User: The target is a DUF2795 domain-containing protein from Actinoplanes.

Target sequence: MNFGDMSFHGGIQNFGGQNTNTQNNYAAPGDQVRGLLTAIRDEHPDPSYADREIAAIRGEIADGTPEARGHVQSRLRQLAASAGSTRTVVEAAAAIGAIVAGHWPL

Starting nanobody, numbered sequentially along the chain: QVQLQESGGGLVQAGGSLRLSCKASGIPVFAFSMTWYRQAPGKERELVALIGLIGKTETVDSVKGRFTISRDNVQNTVYLEMNNLKPEDTAVYYCNADRRRRGIDYWGQGTQVTVSS

Here is the predicted structure of the unmutated complex.
């Protein structure tokens, strides 16, 4: 897990411009989304709801259509809205939203 | 396995600067709220600075304006830039990541910072 700066306004960078990463690193948008979904799963106050929504999000990511991107954004808003005061879930949902807005399909 | 490994500590004269690094393996730092703590001899461990998942930072008043936390997601590393160091900043500095609902709490071994007058 080697490993730049990420800004949520376009901040996913592969240093040196490589998409063929020479090791497991967290620069790729798909890898970042996967790690952030795990944060939601681990911290959401309603685990069975979060598991269902995350499974649905993974399916939409695999679908990869423009409509599926919209469905991901909607489900992220629902996950954030149901998070109570759980900062990690709200922040992770916002981060995924920014990534998929800038990098679709994943 | 998860590891947090701090580095960059050492002996520095008052007014000097150090940059601490916390290299993580087994977890992505961008998916955690990452925190620096410090513990001086005979004192309780205290929070110094925190960076959240969206990059928002917080620092305690005693180091505000002197210490800056930052994150490098490609290097999977969190930094603590410490400027204008004072003898009271002498402590072991620890990097922390947690998952509160899972009862998971990751700590590094710590790095010693010693500020001489």
């Amino acid at each position: 897990m080697n490993f730049g700066d990420m800004s949520f306004h376009g901040g996913i960078q592969n240093f040196g411009g490589q998409n063929t990463n020479t090791q497991n690193n967290y620069a790729a948008p798909g890898d970042q989304v996967r790690g952030l979904l795990t944060a939601i799963r681990d911290e959401h106050p309603d685990p069975s709801y979060a598991d269902r929504e995350i499974a649905a999000i993974r399916g939409e990511i695999a679908d990869g259509t423009p409509e599926a991107r919209g469905h991901v954004q909607s489900r992220l808003r629902q996950l954030a809205a149901s998070a109570g005061s759980t900062r990690t879930v709200v922040e992770a949902a916002a981060a995924i939203g920014a990534i998929v807005a800038g990098h679709w399909p994943l | 396995q998860v590891q947090l490994q701090e580095s960059g500590g050492g002996l520095v004269q008052a007014g000097g600067s150090l940059r601490l690094s916390c290299k993580a393996s087994g977890i992505p730092v961008f998916a955690f709220s990452m925190t620096w703590y410090r513990q001086a001899p005979g004192k309780e461990r205290e929070l110094v600075a925190l960076i959240g998942l969206i990059g928002k930072t917080e620092t305690v008043d005693s180091v505000k304006g002197r210490f800056t936390i930052s994150r490098d997601n490609v290097q999977n590393t969190v930094y603590l830039e410490m400027n204008n160091l004072k003898p009271e900043d002498t402590a072991v500095y620890y990097c922390n990541a947690d998952r509160r609902r899972r009862g998971i709490d990751y700590w590094g071994q710590g790095t010693q910072v010693t500020v001489s007058s």

Expert: Every structure and binding outcome here comes from computation, not from experiment.

User: What do F30->Y and I54->A do to the nanobody?

Expert: F30 in CDR1 rests against target Y26, Q32 and L36, and I54 in CDR2 against target F8 and E91. The mutant ranks about level with the starting design, which remains the reference, the best design so far.

In a shifted pose, Y30 keeps the ring's contacts and adds a hydrogen bond to the backbone of target D31. Binder L53 gains target L36, while A54 only grazes the surface. The gains and losses may cancel.

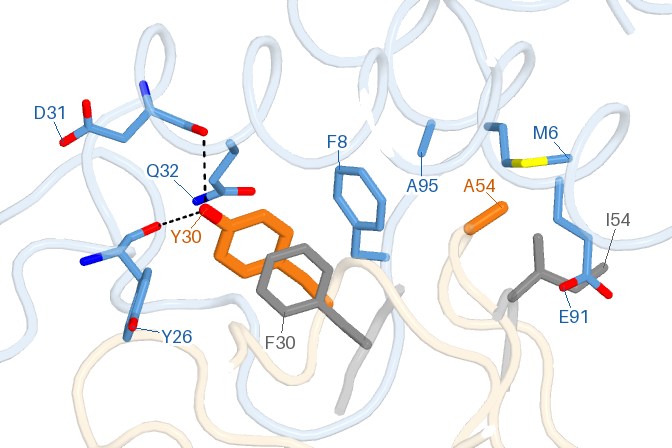
F30->Y and I54->A near target F8, Y26, D31 and E91, with old side chains gray, new ones orange and target residues blue. Each close-up shows one of several predicted models, with close polar atoms joined by dashes; only those that persist from model to model count as bonds in the text.

User: What about I54->A with R102->S?

Expert: I54 contacts target F8 and E91. R102 in CDR3 forms a salt bridge with target D42 and hydrogen-bonds to the backbone of target R41, close to that residue's positive charge. Predicted binding is weaker.

The pose shifts, A54 keeps only E91, and S102 hydrogen-bonds to target E43 and the D42 backbone. These bonds may not repay the lost salt bridge and packing.

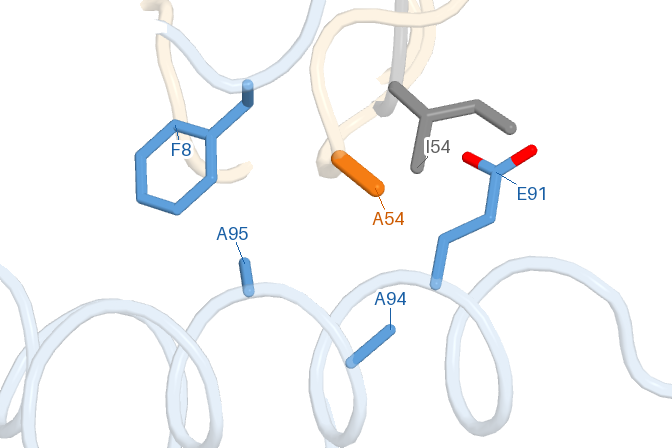
I54->A beside target F8, E91, A94 and A95.

User: How do G55->L and R101->S fare?

Expert: G55 in CDR2 has no lasting target contact, whereas R101 in CDR3 lies against target E43 and P45 and hydrogen-bonds with E43. This mutant ranks far lower.

No reliable pose emerges. Serine may be too short to replace the arginine's packing, or the CDR2 turn may need glycine's flexibility.

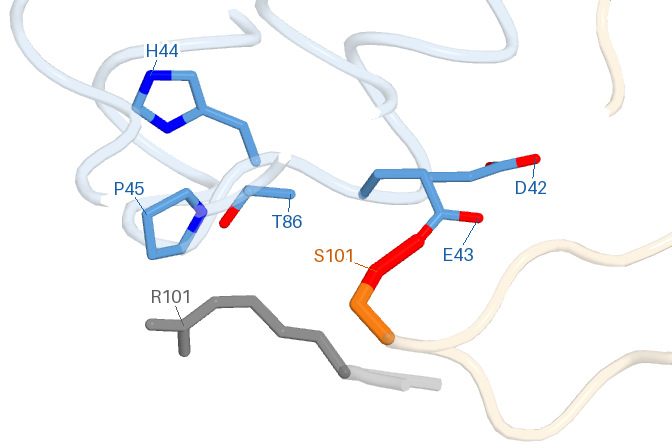
R101->S near target E43, H44 and P45.

User: And F30->K with L50->M?

Expert: F30 sits against target Y26, Q32 and L36, while L50 in CDR2 just brushes target R87. The predicted effect is strongly negative.

The binder cannot be placed with confidence. Putting a charge where an aromatic ring meets tyrosine and leucine is a plausible cause, though the methionine may contribute.

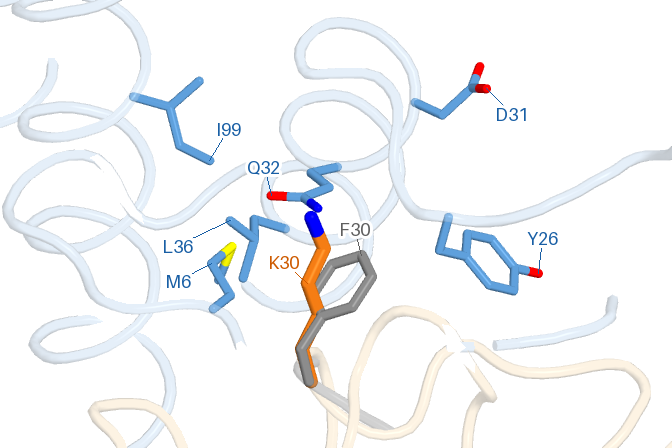
F30->K laid onto the reference pose, near target Y26, Q32 and L36.

User: What happens with K56->N and R102->S?

Expert: K56 in CDR2 grazes target R87, and R102 pairs with target D42 beside R41. The mutant ranks higher and becomes the reference.

The pose adjusts, N56 hydrogen-bonds to target E91, and S102 contacts D42 while its backbone bonds to target E43. Each substitution removes a positive charge near a target arginine, which may ease repulsion. Since R102->S also appears in a lower-ranked mutant, N56 is the likelier source of the gain.

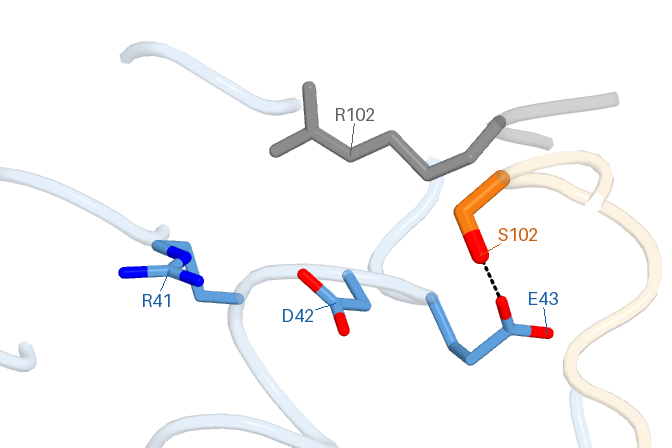
R102->S beside target R41, D42 and E43.

User: What do A31->T and S102->E do on that background?

Expert: A31 in CDR1 lightly touches G35, L36 and A39 on a target helix, and S102 meets D42 and E43 at its end. Predicted binding is much weaker.

There is no dependable pose to inspect. Glutamate could be repelled by the acidic target pair, and branched threonine could crowd the helix.

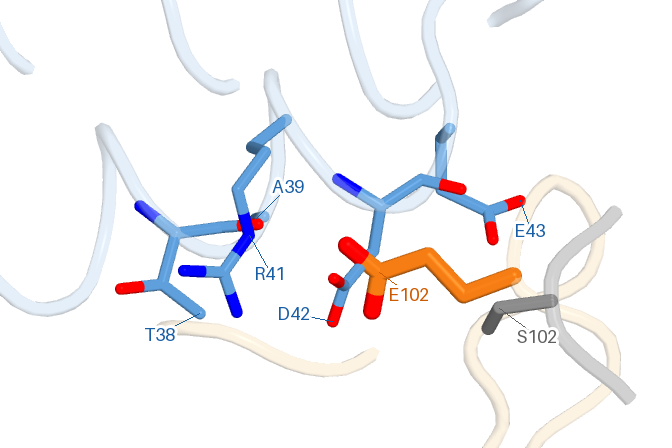
S102->E laid onto the reference pose, near target R41, D42 and E43.

User: How about I54->R alone?

Expert: In the reference, I54 lies against target E91 and A95. The substitution has a large negative predicted effect.

Although arginine might seem a natural partner for E91, no convincing complex forms in the model. A long, charged side chain probably fits poorly so close to this target helix.

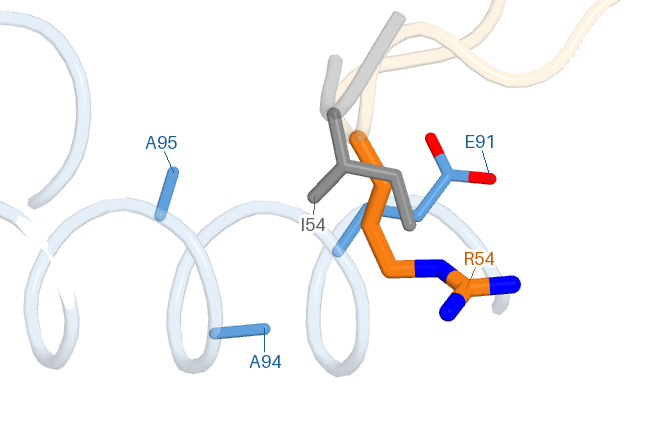
I54->R laid onto the reference pose, beside target E91, A94 and A95.

User: And A31->V alone?

Expert: A31 makes only glancing contact with target G35, L36 and A39. With valine, the design ranks far lower.

V31 does press against G35 and L36, so the contacts alone do not explain the drop. The space may be too tight for a branched side chain, which would also fit the threonine mutant.

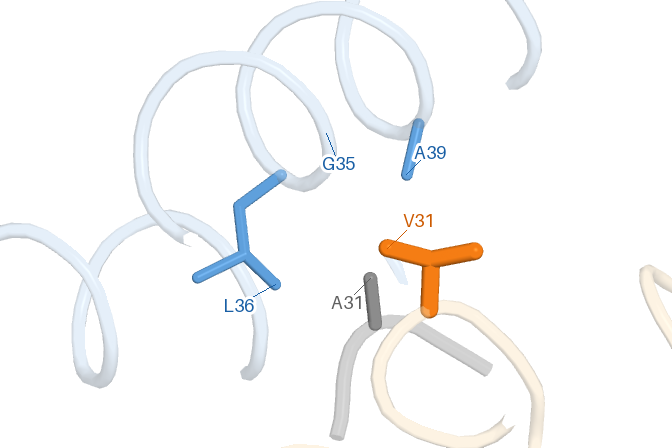
A31->V facing target G35, L36 and A39.

User: What comes of I54->L with N56->E?

Expert: I54 touches target E91 and A95, and N56 hydrogen-bonds to that same glutamate. Predicted binding becomes far weaker.

The binding geometry is uncertain. E56 would replace a hydrogen-bond donor with a negative charge beside E91, a likely penalty, but leucine's different shape could matter too.

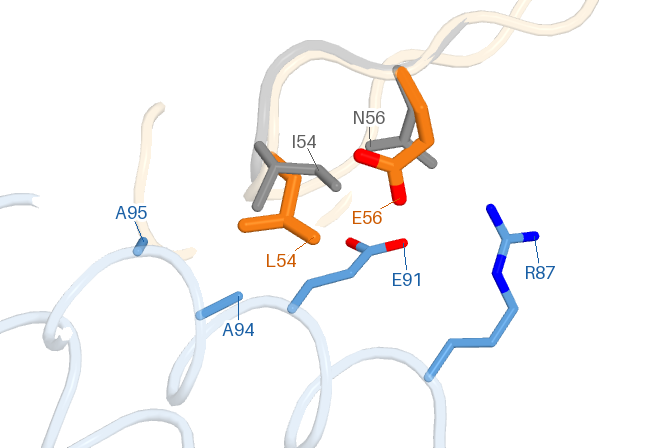
I54->L and N56->E laid onto the reference pose, near target R87, E91 and A95.

User: What does I54->A do by itself?

Expert: It shortens the side chain resting on target E91 and A95. The predicted effect is positive, and this mutant is the new reference.

A54 keeps E91, and binder F30 gains target G35 as the pose shifts, although binder R99 and S102 stop packing against target D42. The smaller residue may let the nanobody settle differently. This design differs from the earlier I54->A, R102->S mutant only by K56->N, which supports the value of N56.

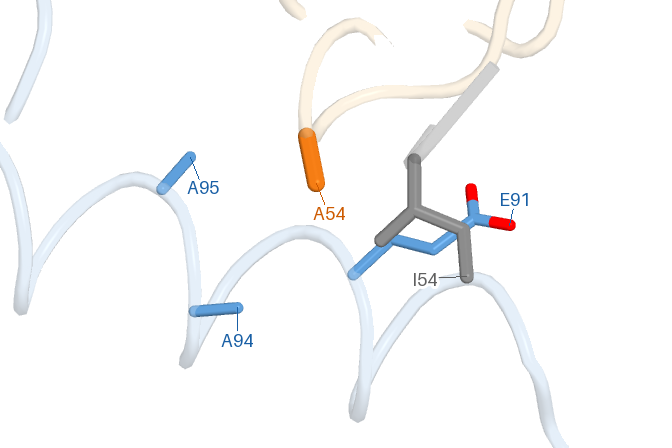
I54->A beside target E91, A94 and A95.

User: How do P28->I and R100->N compare with that?

Expert: P28 in CDR1 leans on target Y26, and R100 in CDR3 bonds through its backbone to target E43. The pair ranks far lower.

No trustworthy placement results. Asparagine could in principle keep a backbone bond, so losing proline's rigidity and fit against Y26 is a reasonable suspect, though neither substitution is tested alone.

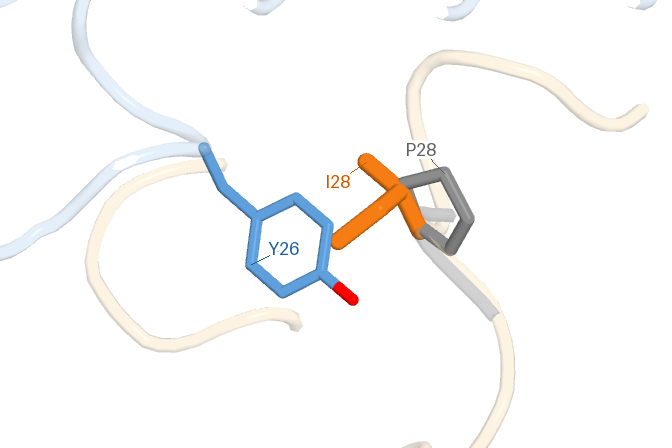
P28->I laid onto the reference pose, beside target Y26.

User: And R100->P with D105->N?

Expert: R100 has that backbone bond to target E43, while D105, also in CDR3, makes no consistent target contact. Predicted binding is stronger, so both substitutions join the reference.

In the shifted pose, P100 only skims target E43 and T88, and N105 still has no steady partner. The contacts do not account for the gain. Proline may stiffen the loop in a useful shape, but its effect cannot be separated from that of N105.

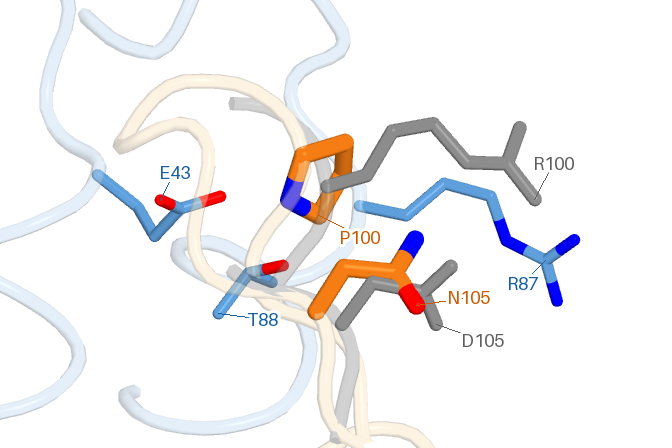
R100->P and D105->N, with target E43, R87 and T88.

User: What about R101->W?

Expert: R101 lies along target E43 and P45, with a backbone hydrogen bond to E43. The predicted effect is sharply negative.

The model finds no assured pose. A rigid, bulky ring may be a poor substitute for a flexible, positive chain near this acidic patch. The earlier serine mutant is also consistent with a need for arginine's reach or charge.

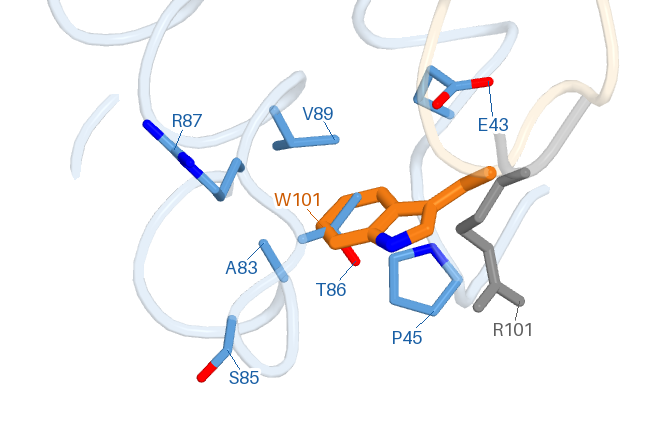
R101->W laid onto the reference pose, near target E43, P45 and T86.

User: How does A31->Y with R99->K turn out?

Expert: A31 brushes target G35, L36 and A39. R99 in CDR3 contacts target A39 and E43 and forms a salt bridge with D42. The mutant ranks much lower.

Its pose is unresolved. Tyrosine probably overfills a site where even valine is disfavored. Lysine keeps the charge at binder position 99, but whether it can replace arginine remains open.

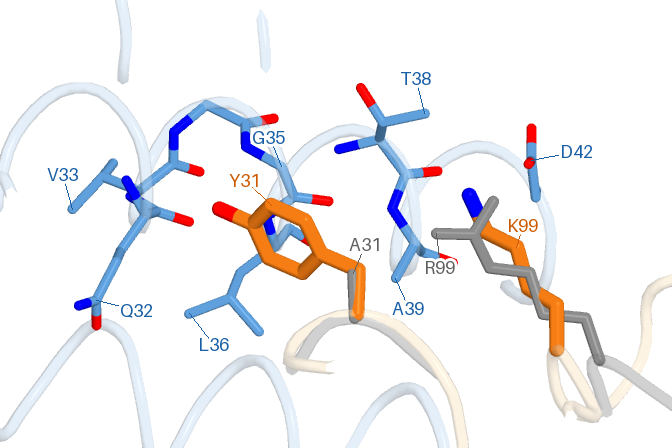
A31->Y and R99->K laid onto the reference pose, near target G35, L36, A39 and D42.

User: What do G52->R and P100->R do?

Expert: G52 in CDR2 scarcely reaches target E91, and P100 skims target E43 and T88. Predicted binding is far weaker.

R52 packs against target R87 and E91, bringing its charge close to that of R87, while R100 only grazes E43. The pose shifts, and binder L53 and N56 lose their hydrogen bonds to E91. New contacts elsewhere, including a bond from the binder's I27 backbone to target Y26, apparently do not compensate. Crowding and repulsion in CDR2 are likely causes, though removing the proline may also cost something.

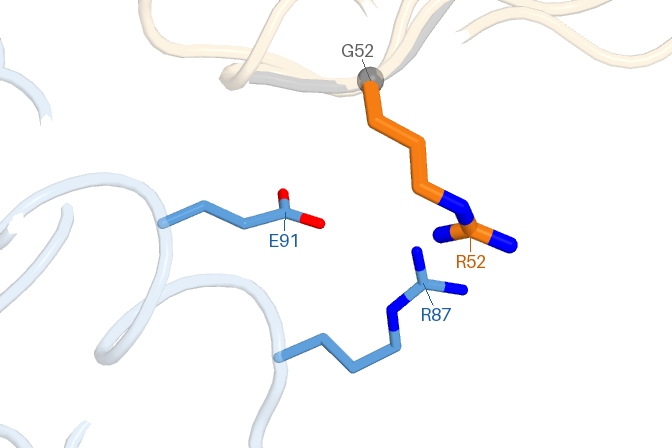
G52->R beside target R87 and E91, with the reference binder laid onto the new pose.

User: And F30->R with R99->L?

Expert: F30 now covers target Y26, Q32, G35 and L36, and R99 touches target A39 and E43 while pairing with D42. The predicted effect is large and negative.

No credible pose is found. Losing either the aromatic packing or the salt bridge could be responsible, and the result echoes the mutant with lysine at binder position 30.

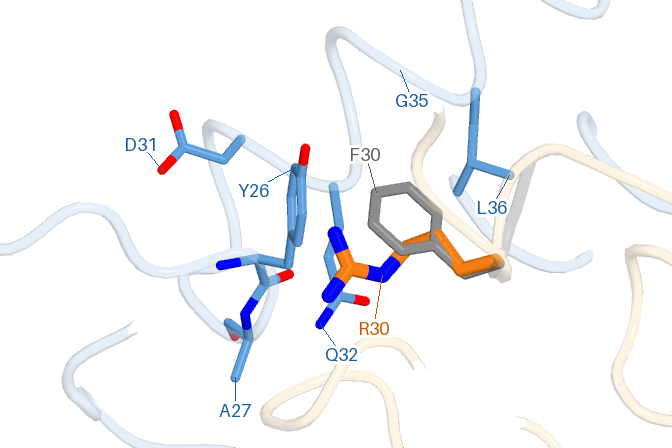
F30->R laid onto the reference pose, near target Y26, Q32, G35 and L36.

User: Which design ranks highest overall?

Expert: The one carrying I54->A, K56->N, R100->P, R102->S and D105->N. It ranks far higher than the start, and its interface is predicted with confidence.

Its sequence is: QVQLQESGGGLVQAGGSLRLSCKASGIPVFAFSMTWYRQAPGKERELVALIGLAGNTETVDSVKGRFTISRDNVQNTVYLEMNNLKPEDTAVYYCNADRPRSGINYWGQGTQVTVSS

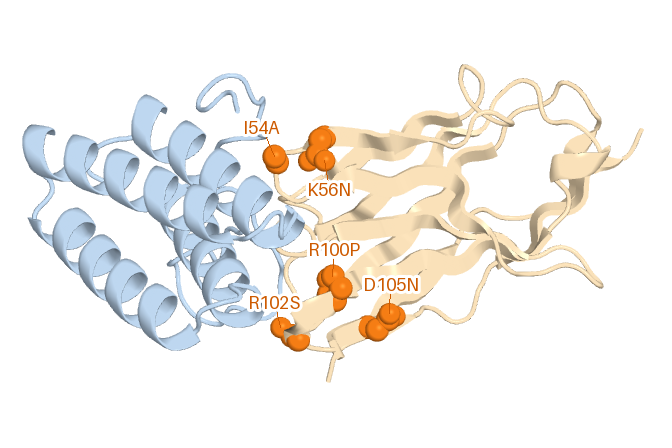
The whole final complex, with the target pale blue, the binder pale orange and side chains that differ from the start as orange spheres.

User: What does this target want from a binder?

Expert: In CDR1, the predictions favor an aromatic ring at position 30 against target Y26, Q32, G35 and L36, with a small alanine at 31. Binder P28 and framework N76 also meet Y26, and framework V74 rests on target F15 and A27.

In CDR2, they favor a compact loop around target E91. Hydrophobic L53 packs against target L36, T88, E91 and A92 and bonds to E91 through its backbone. A neutral hydrogen-bond donor suits position 56, and with that in place alanine suits 54. Binder E58 adds a salt bridge to target R87.

In CDR3, they favor keeping R99 and R101 against the target's acidic D42 and E43, with S102 supplying hydrogen bonds. P100 and N105 are supported only as a pair.

The clearest things to avoid are valine at binder position 31, arginine at 54 and tryptophan at 101, each of which greatly weakens predicted binding alone. Paired substitutions also argue, less directly, against positive charge at 30 or 52 and negative charge at 56 or 102.